# Variants of a minibinder against a YpoC family protein

Target, a YpoC family protein from Bacillales: MHKAGMDRKALLYSCWNNWLDMKEKIEEAYKQKNPEAANLIDIAIGNYLEMLGLFMNTESSSIDMSLIEPLNGIERLQYIRTKRAGHFAYVQLDALYSEAMKKAVSRLAMIK

Starting design, a 66-residue minibinder: SFEEAARRGYRLTFQVADIVSEKEKLSEKDRKEIEEKVEQIKEIFKAIGNPDVFETILKQLKEAAQ

Here is the predicted structure of the unmutated complex.
């Protein structure tokens, strides 16, 4: 008997908790005008993509096939990559995380 | 279509963010343009039924525009 839903739940919350930790560091970096903010955003994008990967169609190799991808997520992520020196990249990334998490929680509730 | 409406809504949010991030001080014209776009964003996201996403984004944009 496989407990894929429980394993996926633990991984999901790990990705989410990583994001919550990174938010404080990113906000502090922007307040201090620290150029490291862009690198922190890149790291947070990687964690976001890992989180999306927890809910991929098994035959998909594309991120736009994630079952929890936010609406218009590909274009929104491209904006973030282009503008990651600016604080609004963080604002948009936070929205993507929140939307993906909401969808993930909803899908976990449907498993069983 | 909802997808086209969502795309337009997010592109409007990008336009607002670009105005705010490009300028140290916002002119009265800039503030009026931002307010108009925010109202359009509000109507679009209300129409497609996604208010939680909308609230988060709008709160941040309004704080940045003040």

The binder met a mostly helical site through its helices 1 and 3. On helix 1, A6, R7 and Y10 lay against a target loop carrying L71 and N72, while F14 rested among target R76, Y79 and Q92. Binder R11 and D18 formed salt bridges with target E75 and K83, respectively. Helix 3 ran past target K102, E99, A95 and V91, and both helices converged on target F88.

All structures were computed, and every statement about binding came from a prediction of the interface rather than a measurement. Each step applied one or more swaps to the working design, the best binder up to that point, and was compared with it.

Step 1. The R11E variant showed reduced predicted binding to the target. R11, on helix 1, had lain against target E75 and formed a salt bridge with it. The variant could not be placed reliably, but a glutamate here would presumably turn that attraction into repulsion.

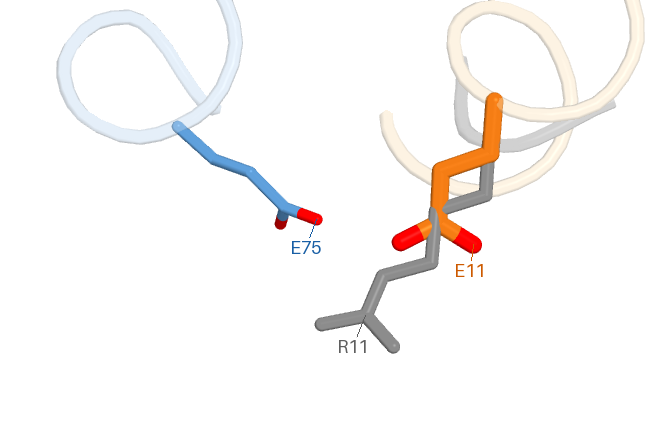
R11E beside target E75, overlaid on the earlier pose, with the old side chain in gray, the new one in orange and the target residue in blue. These views use one predicted model apiece and draw its polar contacts as dashes; the description keeps to bonds found in a majority of the models.

Step 2. With R7E, A17L and Q60I in place, the target was predicted to be engaged less well than by the working design. R7 and A17 on helix 1 had touched target N72 and F88, respectively, and Q60 on helix 3 had met target V91. No dependable pose emerged, and the loss could not be assigned to any one swap.

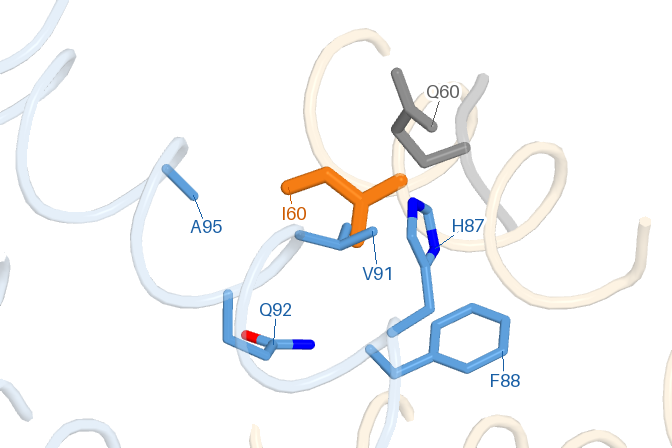
Q60I overlaid on the earlier pose, near target F88, V91 and Q92.

Step 3. With F14I in place, the modelled binder appeared to underperform the working design. The F14 ring had rested against target R76, Y79 and Q92 in the middle of the site. The new contacts were uncertain, but isoleucine, though still hydrophobic, probably lacked the reach and flat face to cover the same surface.

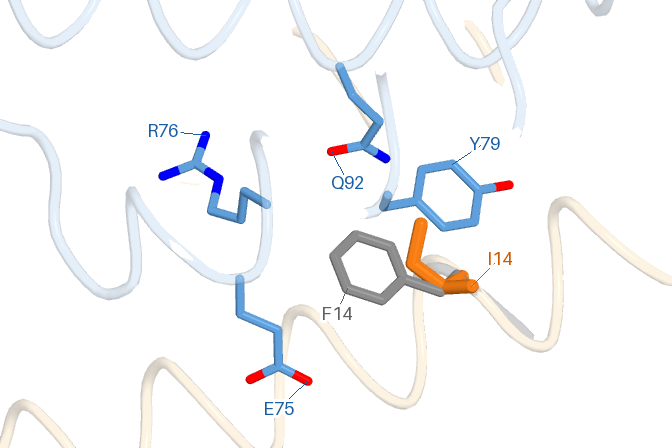
F14I overlaid on the earlier pose, among target E75, R76, Y79 and Q92.

Step 4. The A17V variant showed weaker computed binding. The methyl group of A17 had sat against target F88, and the variant gave no trustworthy placement. A branched side chain may have crowded that ring, a reading also consistent with the leucine in step 2.

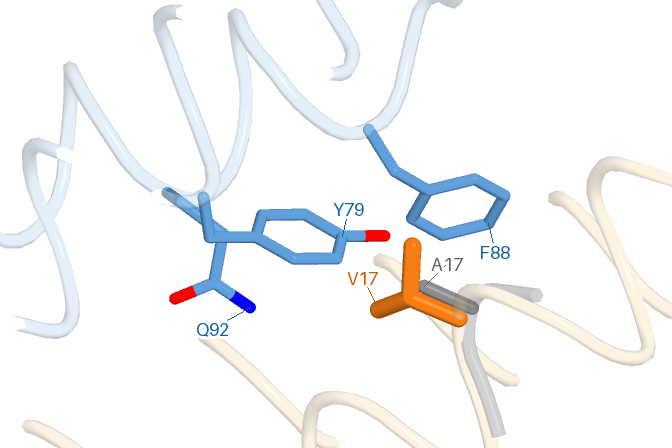
A17V overlaid on the earlier pose, with target Y79, F88 and Q92.

Step 5. With Y10R, R11L and I57T in place, predicted engagement of the target fell below that of the working design. Y10 had contacted target N72 and hydrogen-bonded to target R76 and E99, R11 had paired with target E75, and I57 on helix 3 had touched target A95. The variant's position was unresolved. Removing the salt bridge and bringing a positive charge near target R76 were both plausible costs.

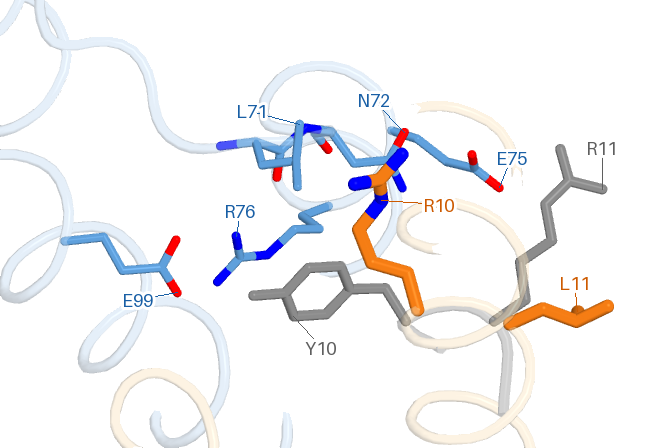
Y10R and R11L overlaid on the earlier pose, near target N72, E75, R76 and E99.

Step 6. With V53I in place, the binder appeared roughly to match the working design in predicted binding. V53, on helix 3, had leaned on target E99. Where the extra methyl group went could not be established, and the swap was not kept, so the starting sequence remained the working design.

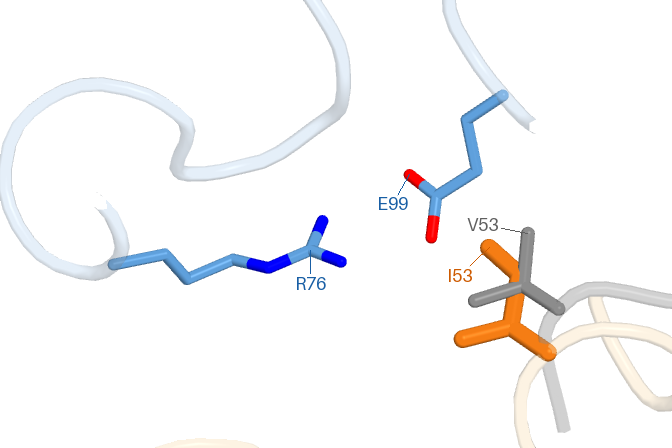
V53I with target R76 and E99.

Step 7. The variant carrying E3Q, A6V and A17G showed improved predicted binding. Position 3 made no lasting target contact before or after, and V6 lay against target L71 as A6 had, now with a larger hydrophobic side chain. G17 only grazed target Y79 and F88, whereas A17 had packed against F88. Better cover of the leucine or more room for the aromatic rings might have helped, but neither effect was isolated. All three helix 1 swaps entered the working design.

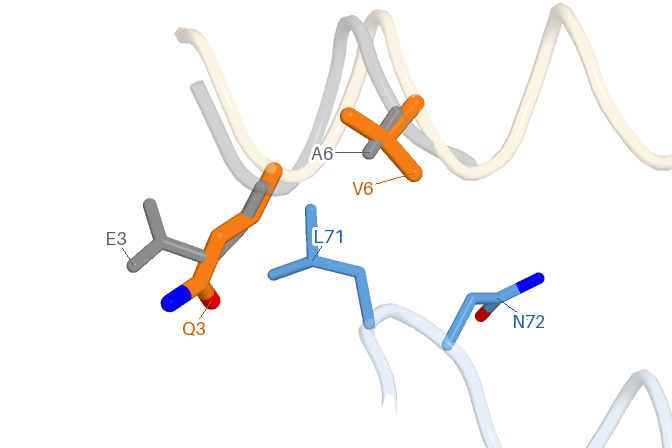
A6V and E3Q with target L71 and N72.

Step 8. With Y10E, S21T and Q60W in place, the target was predicted to be engaged far less well than by the working design. Y10 had packed against and hydrogen-bonded to target R76, S21 had brushed target F88, and Q60 had rested on target V91. No reliable complex was obtained. Glutamate could in principle pair with the arginine but offers no ring to pack against it, and tryptophan may have been too bulky at position 60.

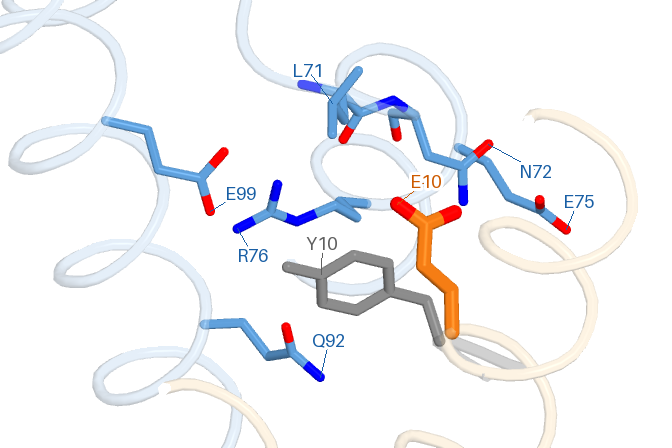
Y10E overlaid on the earlier pose, near target N72, E75, R76 and E99.

Step 9. With R11A, D52N and V53A in place, the modelled binder appeared to fall short of the working design. The salt bridges from R11 to target E75 and from D52 to target K102 disappeared, as did the light contact of V53 with target L71 and E99. None of the replacements held a steady contact. Elsewhere, V6 gained target N72 and F14 lost target Q92. The missing charge pairs were a likely cause, in keeping with step 1.

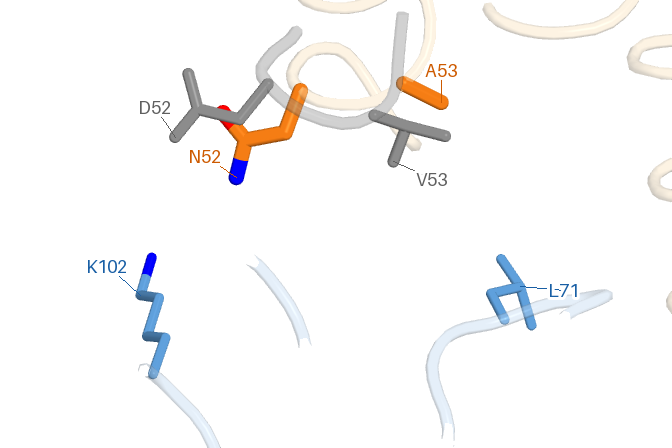
V53A and D52N with target L71 and K102.

Step 10. The I57L variant showed essentially unchanged predicted binding. I57 had touched target Q92 and A95, whereas L57 reached only Q92, and binder F14 lost its own contact with that glutamine. The position seemed to accept either hydrophobic isomer, and the working design retained isoleucine.

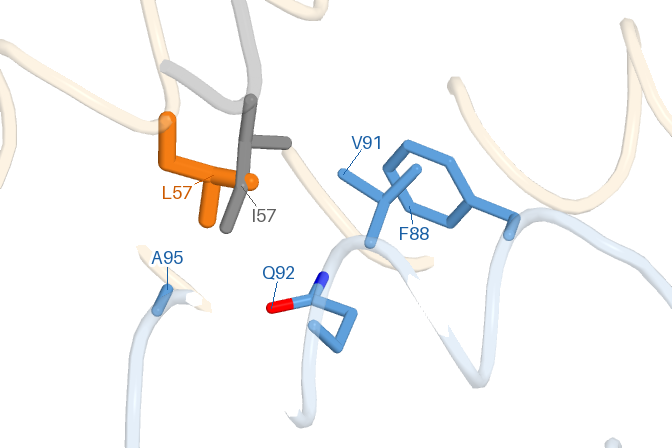
I57L among target F88, V91, Q92 and A95.

Step 11. With Y10E, F14W and V20N in place, computed engagement was far poorer than with the working design. Y10 had held target R76, and F14 had fitted among target E75, R76, Y79 and Q92, while V20 by then had no stable partner. The variant had no clear pose. Changing both neighbouring aromatic residues, one to an acid and one to a larger ring, probably disrupted the central packing.

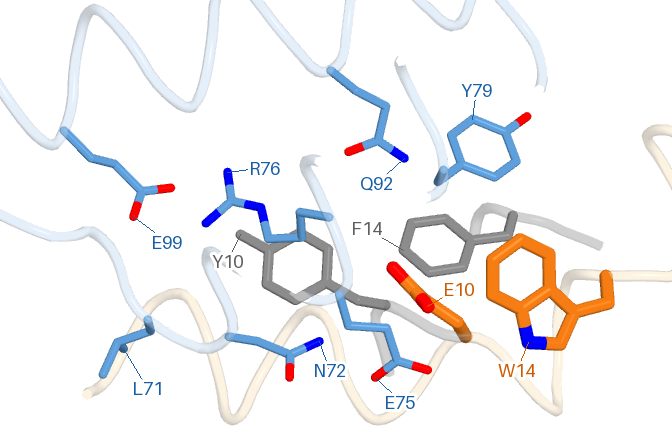
F14W and Y10E overlaid on the earlier pose, with target E75, R76, Y79 and Q92.

Step 12. With Y10L, E22D and Q60M in place, the binder was predicted to underperform the working design by a wide margin. Y10 had hydrogen-bonded to target R76, E22 on helix 1 had formed a salt bridge with target K83, and Q60 had met target V91. The new contacts could not be determined. Leucine lacks the tyrosine's ring and hydroxyl, and the shorter aspartate may not have reached the lysine.

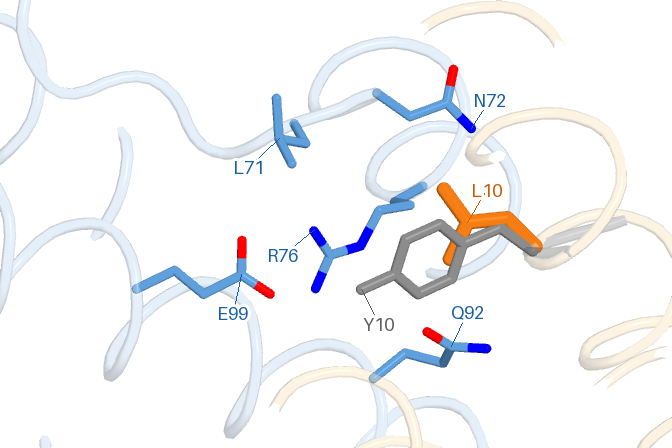
Y10L overlaid on the earlier pose, near target L71, N72, R76 and E99.

Step 13. The variant carrying T13K, F14V and V20A showed greatly reduced predicted binding. T13, on helix 1, had hydrogen-bonded to target Q92, next to the patch covered by F14, while V20 had no persistent contact. Although the complex was poorly defined, the result agreed with step 3, where a branched aliphatic residue also replaced the ring. The long, charged lysine may have added to the loss.

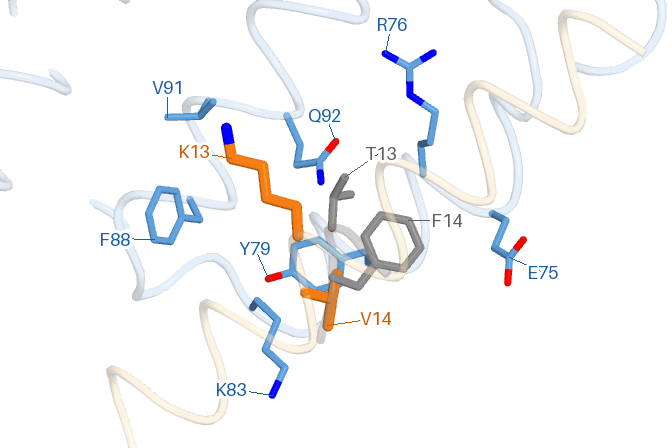
F14V and T13K overlaid on the earlier pose, with target R76, Y79, F88 and Q92.

Step 14. With N50M in place, the target was predicted to be engaged far better than by the working design. N50, in a binder loop, had made no steady target contact, whereas M50 packed against target L71. The pose shifted: V6 gained target N72, T13 gained target F88, and Q60 replaced T13 as a hydrogen-bond partner of target Q92. Y10 lost its hydrogen bond to target R76. The flexible, nonpolar methionine probably suited the leucine, though the rearrangement may also have contributed. The swap was carried forward.

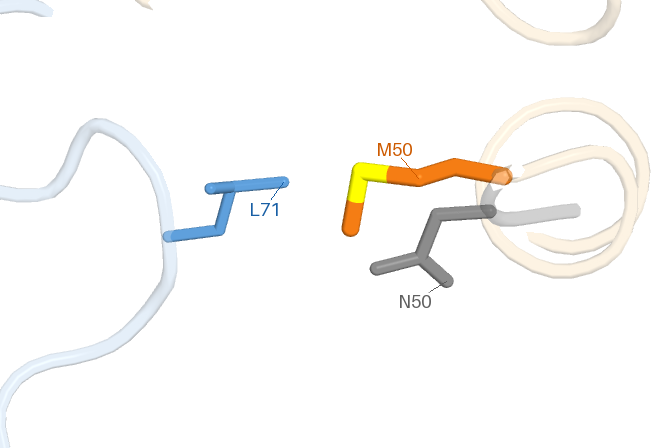
N50M beside target L71, with the old binder overlaid on the new pose.

Step 15. With Y10T, Q60D and L61V in place, the modelled binder appeared to fall far behind the working design. T10 kept the tyrosine's contacts with target N72 and R76 and added a hydrogen bond to N72, but no longer reached target L71. D60 still touched target V91 but lost the hydrogen bond to target Q92. V61, on helix 3, stayed on target F88, which lost binder T13 and A64 and gained binder I57. T13 regained its bond to target Q92, and binder F54 met target R76. The new contacts apparently did not make up for three smaller side chains.

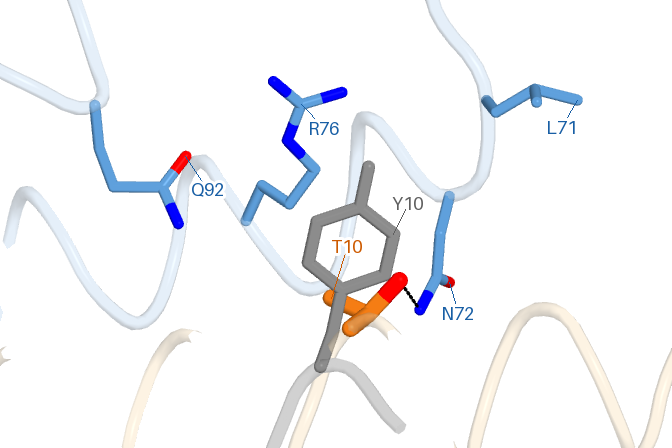
Y10T with target L71, N72, R76 and Q92.

Step 16. The variant carrying V6A, R7Y and L61W showed much weaker predicted binding. V6 had covered target L71 and N72, R7 had skimmed target N72 and E75, and L61 had rested on target F88. No convincing pose was found. Thinner packing at the target loop and crowding by either new ring were possible explanations that this step could not separate.

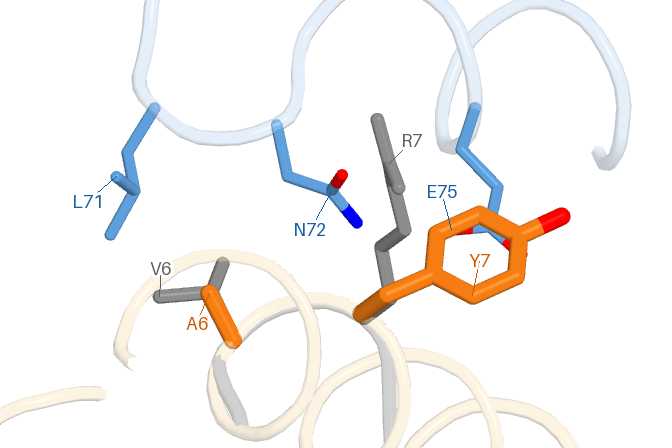
R7Y and V6A overlaid on the earlier pose, near target L71, N72 and E75.

The best design overall came from step 14. It carried E3Q, A6V, A17G and N50M, had a confidently modelled interface, and was predicted to bind far better than the start.

Final design: SFQEAVRRGYRLTFQVGDIVSEKEKLSEKDRKEIEEKVEQIKEIFKAIGMPDVFETILKQLKEAAQ

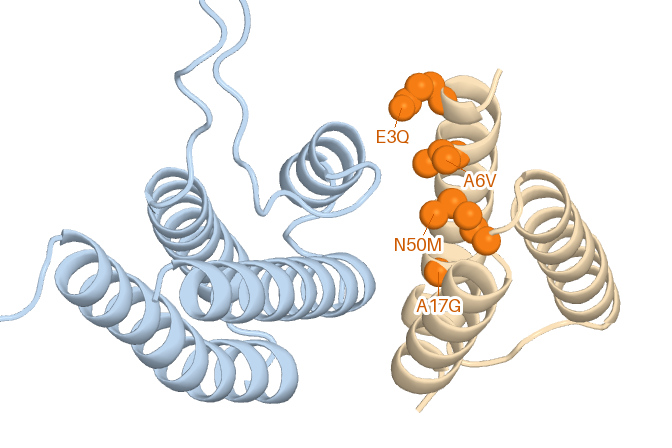
The whole final complex, with the target in pale blue, the binder in pale orange and the side chains that differ from the start as orange spheres.

Taken together, the predictions favored hydrophobic cover of target L71, supplied by binder V6, Y10, M50 and V53, with methionine at position 50 the best-supported gain. At the centre they favored tyrosine at position 10 and phenylalanine at position 14, both against target R76, with F14 extending to target E75, Y79 and Q92. Every variant replacing either residue fared worse, although Y10 was never changed alone. Complementary charges flanked this core: binder R11 paired with target E75, and binder D18 and E22 with target K83.

Around target F88, the predictions favored a very small residue at binder position 17, with T13, L61 and A64 providing the packing. Nearby, binder Q60 both rested on target V91 and hydrogen-bonded to target Q92, suggesting a role for a long polar side chain. Conservative aliphatic swaps at positions 53 and 57 were tolerated when tried. Single swaps argued against an acid at position 11, isoleucine at position 14 and valine at position 17. Combined swaps argued, less directly, against markedly shrinking or enlarging the side chains at positions 60 and 61.